Redesigning an antibody against ferrous iron transport protein A

The target is ferrous iron transport protein A from Pasteurellaceae: MQPISLLELKKGQSAVINSILHNPEFGSLDSTVTRRLRDLGFCEKTAITVIAHGFLGSPLAVRLANGAQFSLRAQEAAKIQCCRG

The starting antibody Fv, with its heavy chain (HC) and light chain (LC) each numbered sequentially, is: VH: DVQLQESGPSLVKPSQTLSLTCSVTGDSITNDQWSWIRKFPGNRLEYMGFVKYDGGTDYNPSLKSRISITRDTSKNQYYLDLNSVTTEDTATYYCANMRFGYWGQGTLVTVSA VL: DIVLTQSPATLSVTPGNSVSLSCRASQSIRGELHWYQQKSHESPRLLIKYTSLLLSGIPSRFSGSGSGTDFTLSINSVETEDFGMYFCQQSKSQPYTFGGGTKLEIK

The two are predicted to dock like this:
Amino acid sequence: MQPISLLELKKGQSAVINSILHNPEFGSLDSTVTRRLRDLGFCEKTAITVIAHGFLGSPLAVRLANGAQFSLRAQEAAKIQCCRG
Amino acid sequence: DVQLQESGPSLVKPSQTLSLTCSVTGDSITNDQWSWIRKFPGNRLEYMGFVKYDGGTDYNPSLKSRISITRDTSKNQYYLDLNSVTTEDTATYYCANMRFGYWGQGTLVTVSA
Amino acid sequence: DIVLTQSPATLSVTPGNSVSLSCRASQSIRGELHWYQQKSHESPRLLIKYTSLLLSGIPSRFSGSGSGTDFTLSINSVETEDFGMYFCQQSKSQPYTFGGGTKLEIK
């Protein structure tokens, strides 16, 4: 199964988080962003659903398996790799 | 495959309304946002606006007084109406899903007496 | 309106060489900068969104960088199919303006 970026899911699509990748746009802060995402519940094997998005995908509103909802910037969402189905 | 196709008149007279249809195949328009963009002679691109999943719209402010973008989910089509056109509205008009990079082929609309 | 200034207007290159295209914004757009390619008689093709996020199916020789007001599209080892027009677009605020374009042509 080939993973895709969370940013590429359509409204209403669900997937399972596969990994969180490095994003060089964050520079030295990237590890802090990754840690924050994990603390909020963005973990491997967690179900995630896209519920809304802005122009080209940012901000991206998502809901986790536990019902929690978050708004992600494109650069944050691009770090989250997902597998569908 | 998602495909978009513009249709409508190629010639419109000044002061009339320019009306175009975008027909979408290969995916439903219901849960996404759908844009109109135009390219003027001389390679200048202009973003016109979009309609999104709840029927809400977002328009280029310079066009807000005369633009309307609507959709018909039962026909899987969305539309551009541009009122009170002038010769400065002569352009190639594209329908597009900007987020995923799907564009129609474009249709040239000439505004001329 | 946010003005995007692309330079150079025309860039001549021999295939196999690398190039960089510049887009400068009249005010900060943070990372809300997107790059398109348009070849003769074709529709625009989105290459990169949000400064550096390469769209699926776009060759890895394309990359984007920058922040704030200064942005760069880089093409490593230009291929013959890369010649054409390149436009930047900002999405920080309406109207979502485009730059005037850079023509990439064979030297």

All structures and binding changes here are computed predictions, not measurements.

The first candidate combines LC Y50N and LC S56Q, both in CDR-L2, and ranks far below the starting design. LC Tyr50 originally rests against the target's Leu56, Ser58 and Ala74 and hydrogen bonds with the backbone of Ser58 and Gln75, while LC Ser56 has no stable contact. The new pair cannot be placed reliably on the target. Losing the well-connected ring is the likelier cause, though the two replacements are not separated.

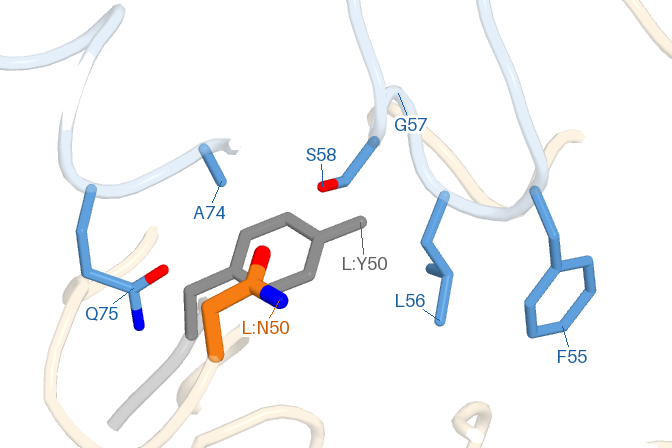
LC Y50N, with the old side chain in gray, the new one in orange, and target residues including Leu56, Ser58 and Ala74 in blue. In every panel, a dashed line is a polar contact in that particular model; the discussion ignores those that don't recur across predictions.

Next comes LC G31D in CDR-L1, and the modelled interface improves. The glycine has no lasting contact, whereas the aspartate just grazes the target's Arg73 and Gln75. Nearby, LC Ser52 gains a hydrogen bond to Gln75, and LC Leu53 settles against the same residue. An acid near an arginine is plausibly favorable, but the benefit may come through these neighbors. This design becomes the incumbent, the best so far and the base for further replacements.

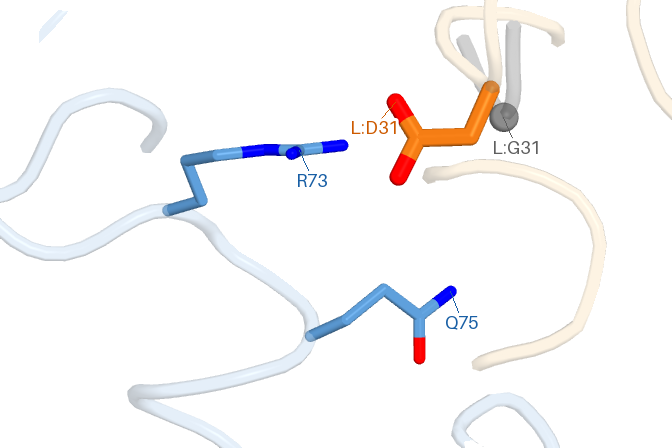
LC G31D beside target Arg73 and Gln75.

Pairing HC M98F in CDR-H3 with LC Y50F is predicted to be highly damaging. HC Met98 lies against the target's Phe55; phenylalanine keeps that contact and adds Gly54 and a backbone hydrogen bond with Leu56. However, HC Phe50 loses Phe55 and HC Arg99 loses Leu56, so the bulkier ring may be crowding this target loop. LC Phe50, lacking tyrosine's hydroxyl, still touches Leu56 and Ser58 but gives up Ala74 and the hydrogen bonds. Either replacement could be responsible, and a new salt bridge from LC Asp31 to target Arg73 does not compensate.

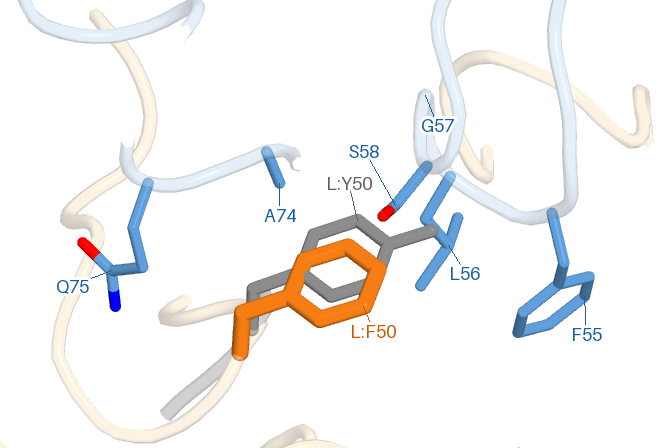
LC Y50F with target Leu56, Ser58, Ala74 and Gln75.

With HC D27S in CDR-H1 and LC D31Y, the candidate ranks much worse. HC Asp27 forms a salt bridge with the target's Lys10, which serine reduces to a hydrogen bond. LC Tyr31 leans on target Arg73, but LC Leu53 loses its hold on Gln75 and Ala78, and HC Phe100 loses Lys10. Both replacements remove a negative charge near a basic target residue, a plausible shared cost.

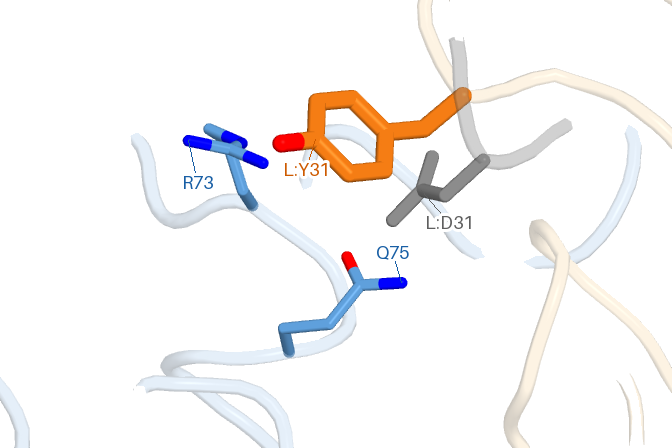
LC D31Y near target Arg73 and Gln75.

For HC M98D alone, the predicted effect is negative. Aspartate still meets the target's Phe55 and adds contact with Leu56, including a hydrogen bond to its backbone. Meanwhile, HC Arg99 comes away from Leu56 and Gly57. A short, charged side chain is probably a poorer partner for this hydrophobic loop than flexible methionine.

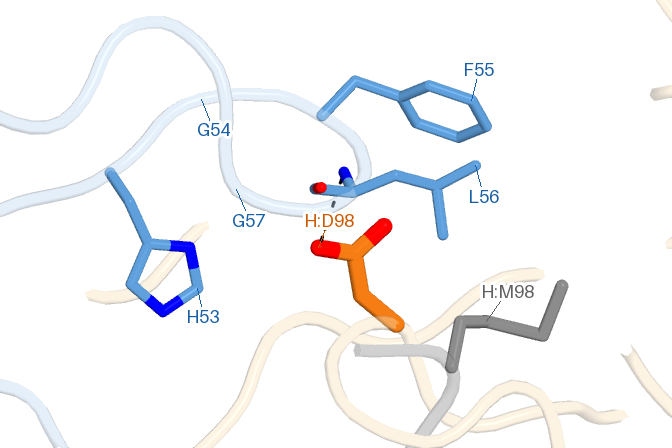
HC M98D at the target segment from His53 to Gly57.

The next candidate carries HC N31S in CDR-H1 and HC Y53D in CDR-H2, and it ranks higher. HC Tyr53 simply lies against the target's Lys11, while aspartate keeps that contact and adds a salt bridge. HC position 31 stays marginal, brushing Lys11 as asparagine and Lys10 as serine. The charge pair is the more natural explanation, though the replacements arrive together. Despite losing a hydrogen bond from HC Gln33 to the target's Phe55 backbone, this becomes the incumbent, carrying both replacements along with LC G31D.

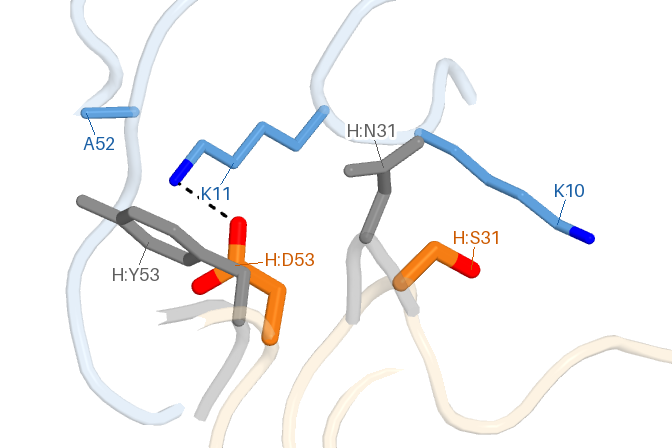
HC Y53D and HC N31S with target Lys10 and Lys11.

When HC D53E joins LC L53I in CDR-L2, the modelled interface deteriorates. Glutamate has the same charge as aspartate and still touches the target's Lys11, but it trades the salt bridge for a hydrogen bond to target His53. Isoleucine keeps leucine's contacts with the helical target residues Ala74, Gln75 and Ala78 and adds Leu7, while LC Tyr50 loses a hydrogen bond to the Leu56 backbone. The longer acid may be poorly placed to pair with the lysine, although the isoleucine could also contribute.

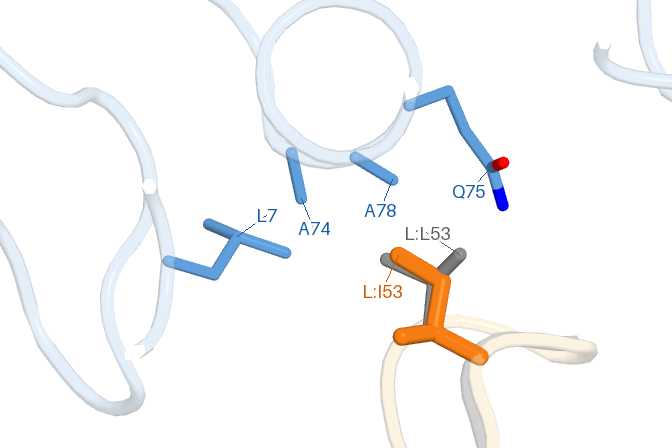
LC L53I with target Leu7, Ala74, Gln75 and Ala78.

HC F100I, in CDR-H3, ranks lower than the incumbent. Phenylalanine rests on the target's Glu8 and Lys10, and isoleucine makes no consistent contact at all. The adjacent HC Arg99 also loses hydrogen bonds to target His53 and the Leu7 backbone. The ring seems to supply reach that isoleucine lacks, and it may help hold the arginine in position.

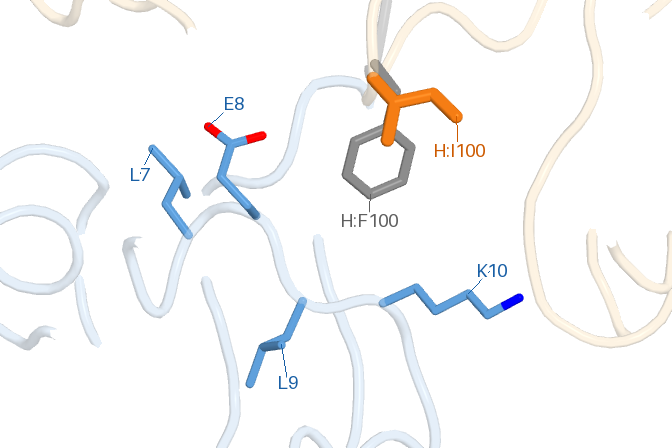
HC F100I beside the target stretch from Leu7 to Lys10.

Together, HC S31R and LC D31S have a negative predicted effect. Where HC Ser31 only skims the target's Lys10, arginine brings a like charge close to it. On the other chain, serine loses the aspartate's light touch on target Gln75, and the hydrogen bond from LC Ser52 to Gln75 disappears too. Both replacements make the antibody more positive near basic target residues, so either may be costly.

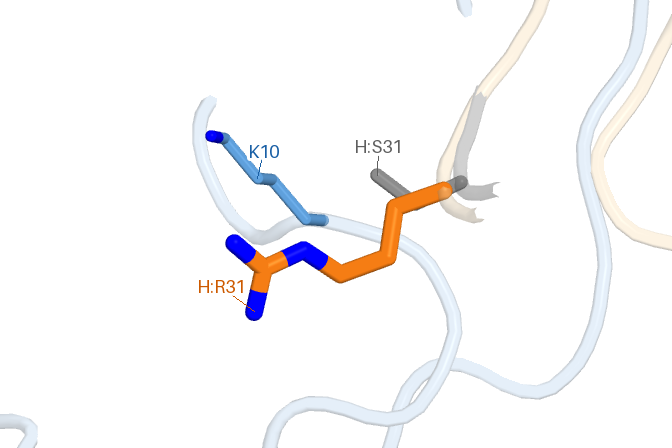
HC S31R next to target Lys10.

A candidate with HC D53L and LC Y96N, the latter in CDR-L3, ranks far lower. Leucine stays against the target's Lys11 but cannot form a salt bridge. Asparagine still reaches target Phe55, though with a small polar group in place of an aromatic ring, and HC Gln33 shifts from target His53 to Phe55. With a charge pair and a ring removed at once, this candidate cannot show how much each matters.

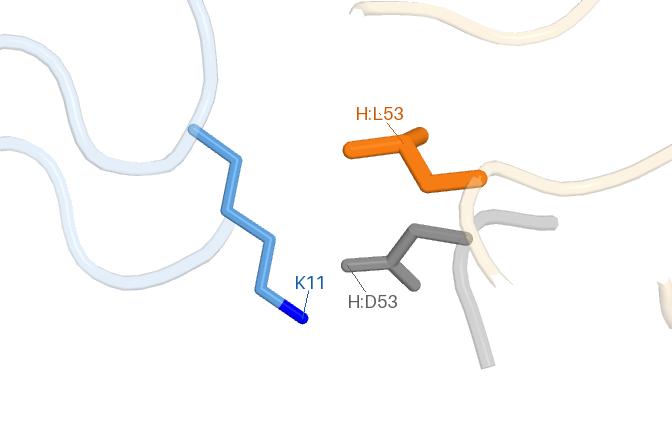
HC D53L against target Lys11.

HC F50L, in CDR-H2, is predicted to be damaging. Both side chains touch the target's Phe55 and nothing changes elsewhere, so the contacts alone do not explain the result. Perhaps a flat aromatic ring fits Phe55 better than a smaller, branched side chain does.

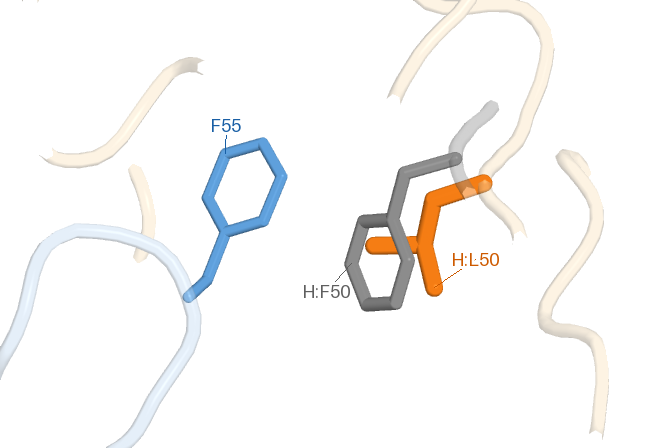
HC F50L against target Phe55.

With HC F100W and LC Y96D, the modelled interface deteriorates sharply. The original residues contact the target's Glu8 and Lys10, and its Phe55, respectively, but the new design has no dependable bound arrangement to inspect. Tryptophan might be too large, and aspartate would put a charge beside a hydrophobic ring. Neither can be singled out.

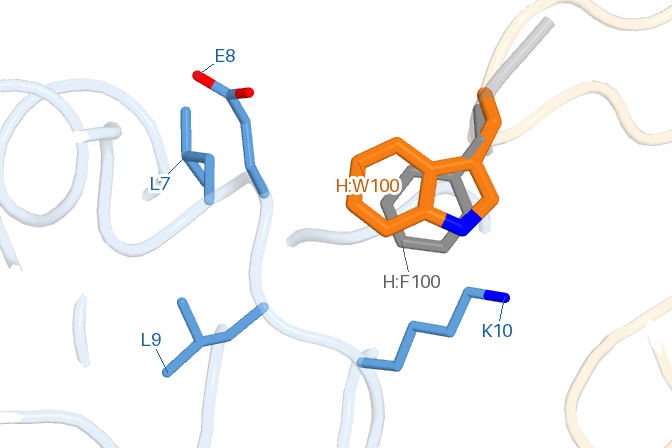
HC F100W with the target stretch from Leu7 to Lys10.

Combining HC F50I with LC Y96Q ranks far worse. Both new residues still touch the target's Phe55, but two of its aromatic partners are gone. Farther away, HC Gln33 loses target His53 and HC Asp53 no longer rests on Lys11. This suggests that the fit around Phe55 helps position other parts of the antibody.

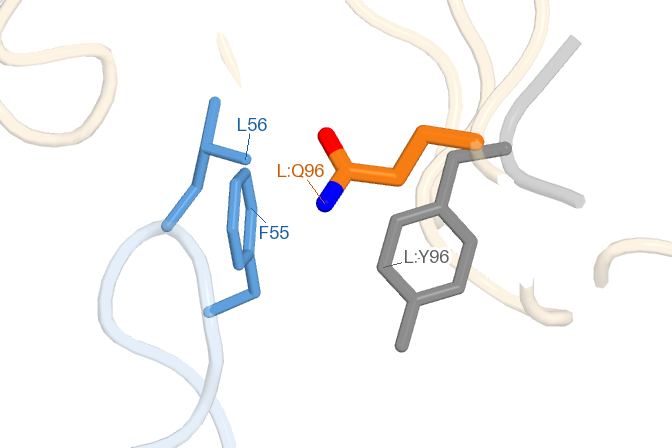
LC Y96Q with target Phe55 and Leu56.

HC M98D returns, now on the incumbent containing HC Ser31 and Asp53, and it ranks lower. As before, aspartate keeps methionine's contact with the target's Phe55 and hydrogen bonds to the Leu56 backbone. HC Arg99 again leaves Leu56, and this time it moves a backbone hydrogen bond from target Leu7 to Glu8. The same outcome in two backgrounds supports the idea that an acid here unsettles the neighboring arginine.

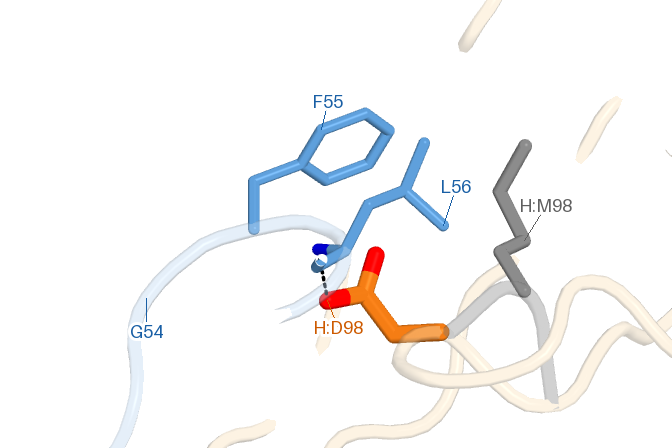
HC M98D with target Gly54, Phe55 and Leu56.

On its own, LC Y96I has a strongly negative predicted effect. Isoleucine touches the target's Phe55 as tyrosine does, yet HC Gln33 loses target His53 and the packing of HC Asp53 against Lys11 is lost. Because this replacement is isolated, it shows that a hydrophobic side chain is not enough here. Tyrosine's size and flat shape probably matter, which also fits the results for candidates carrying asparagine, aspartate or glutamine at this position.

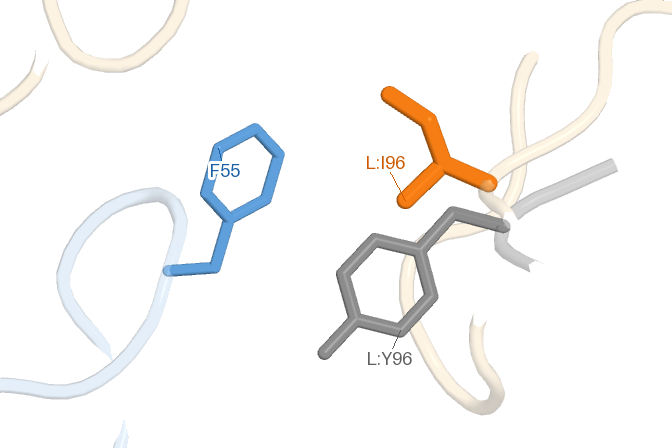
LC Y96I against target Phe55.

HC D53L, this time alone, is predicted to be severely damaging. Leucine preserves contact with the target's Lys11 but loses the salt bridge. New hydrogen bonds from HC Ser31 to target Lys10 and from HC Gln33 to the Phe55 backbone do not make up for it. This is the clearest evidence for the charge pair: tyrosine, glutamate and leucine all touch Lys11, but only aspartate forms the bridge.

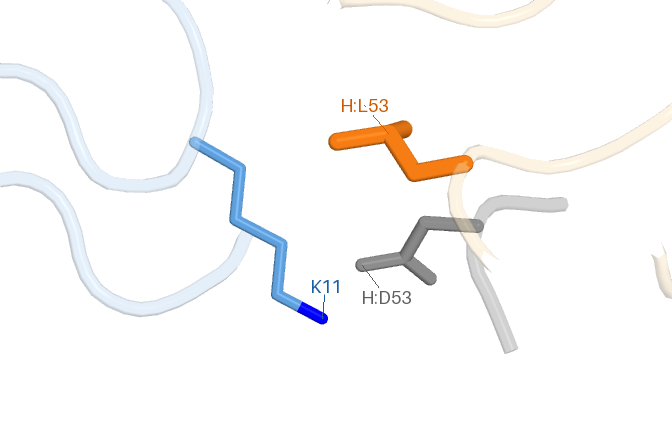
HC D53L beside target Lys11.

HC R99P, in CDR-H3, ranks far below the incumbent. Arginine hydrogen bonds to the target's His53 and the backbone of Leu7 and Leu9, while lying along His53, Leu56 and Gly57. With proline, no convincing complex emerges. Proline has neither the reach nor the hydrogen bond donors to link these two stretches of the target, and it may also distort the antibody loop.

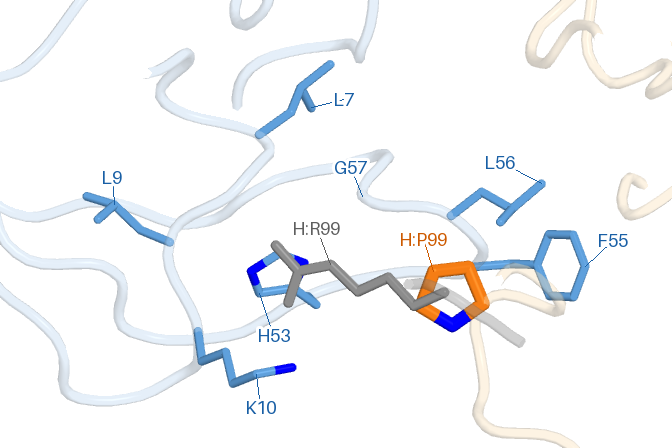
HC R99P with target Leu7, Leu9, His53, Leu56 and Gly57.

The best design overall carries LC G31D, HC N31S and HC Y53D. It ranks far higher than the start, and its predicted interface is moderately confident.

Its sequence is: VH: DVQLQESGPSLVKPSQTLSLTCSVTGDSITSDQWSWIRKFPGNRLEYMGFVKDDGGTDYNPSLKSRISITRDTSKNQYYLDLNSVTTEDTATYYCANMRFGYWGQGTLVTVSA VL: DIVLTQSPATLSVTPGNSVSLSCRASQSIRDELHWYQQKSHESPRLLIKYTSLLLSGIPSRFSGSGSGTDFTLSINSVETEDFGMYFCQQSKSQPYTFGGGTKLEIK

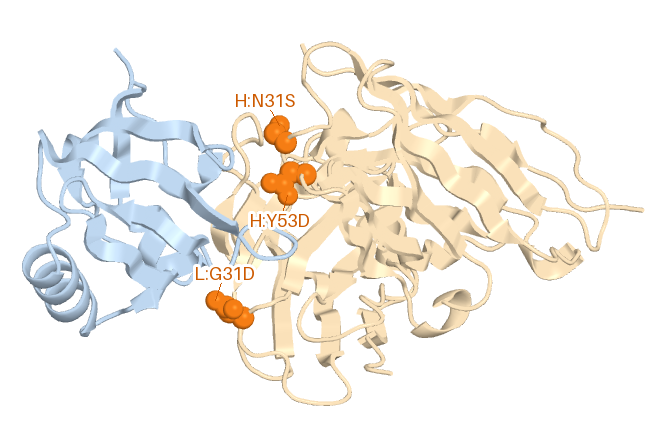
The final complex, with the target in pale blue, the antibody in pale orange and the changed side chains as orange spheres.

The predictions favor a binder that surrounds the target's Phe55 with aromatic and hydrophobic side chains. LC Tyr96, HC Phe50 and HC Met98 each rank above the alternatives tried, with HC Tyr47 and LC Ser91 completing the site. Beside it, the predictions favor the long, hydrogen bonding HC Arg99 and a phenylalanine at HC position 100 to reach target Glu8 and Lys10. They also favor keeping LC Tyr50 across the target's Leu56, Ser58 and Ala74, although it is only ever replaced alongside another residue.

Around this core, the predictions favor acids facing the target's basic residues: most clearly HC Asp53 at Lys11, then LC Asp31 near Arg73 and Gln75, and more tentatively HC Asp27 at Lys10. They argue against removing those charges, placing an arginine near Lys10, putting an acid beside Phe55, or exchanging the central aromatic rings for smaller side chains, even ones that still touch the target.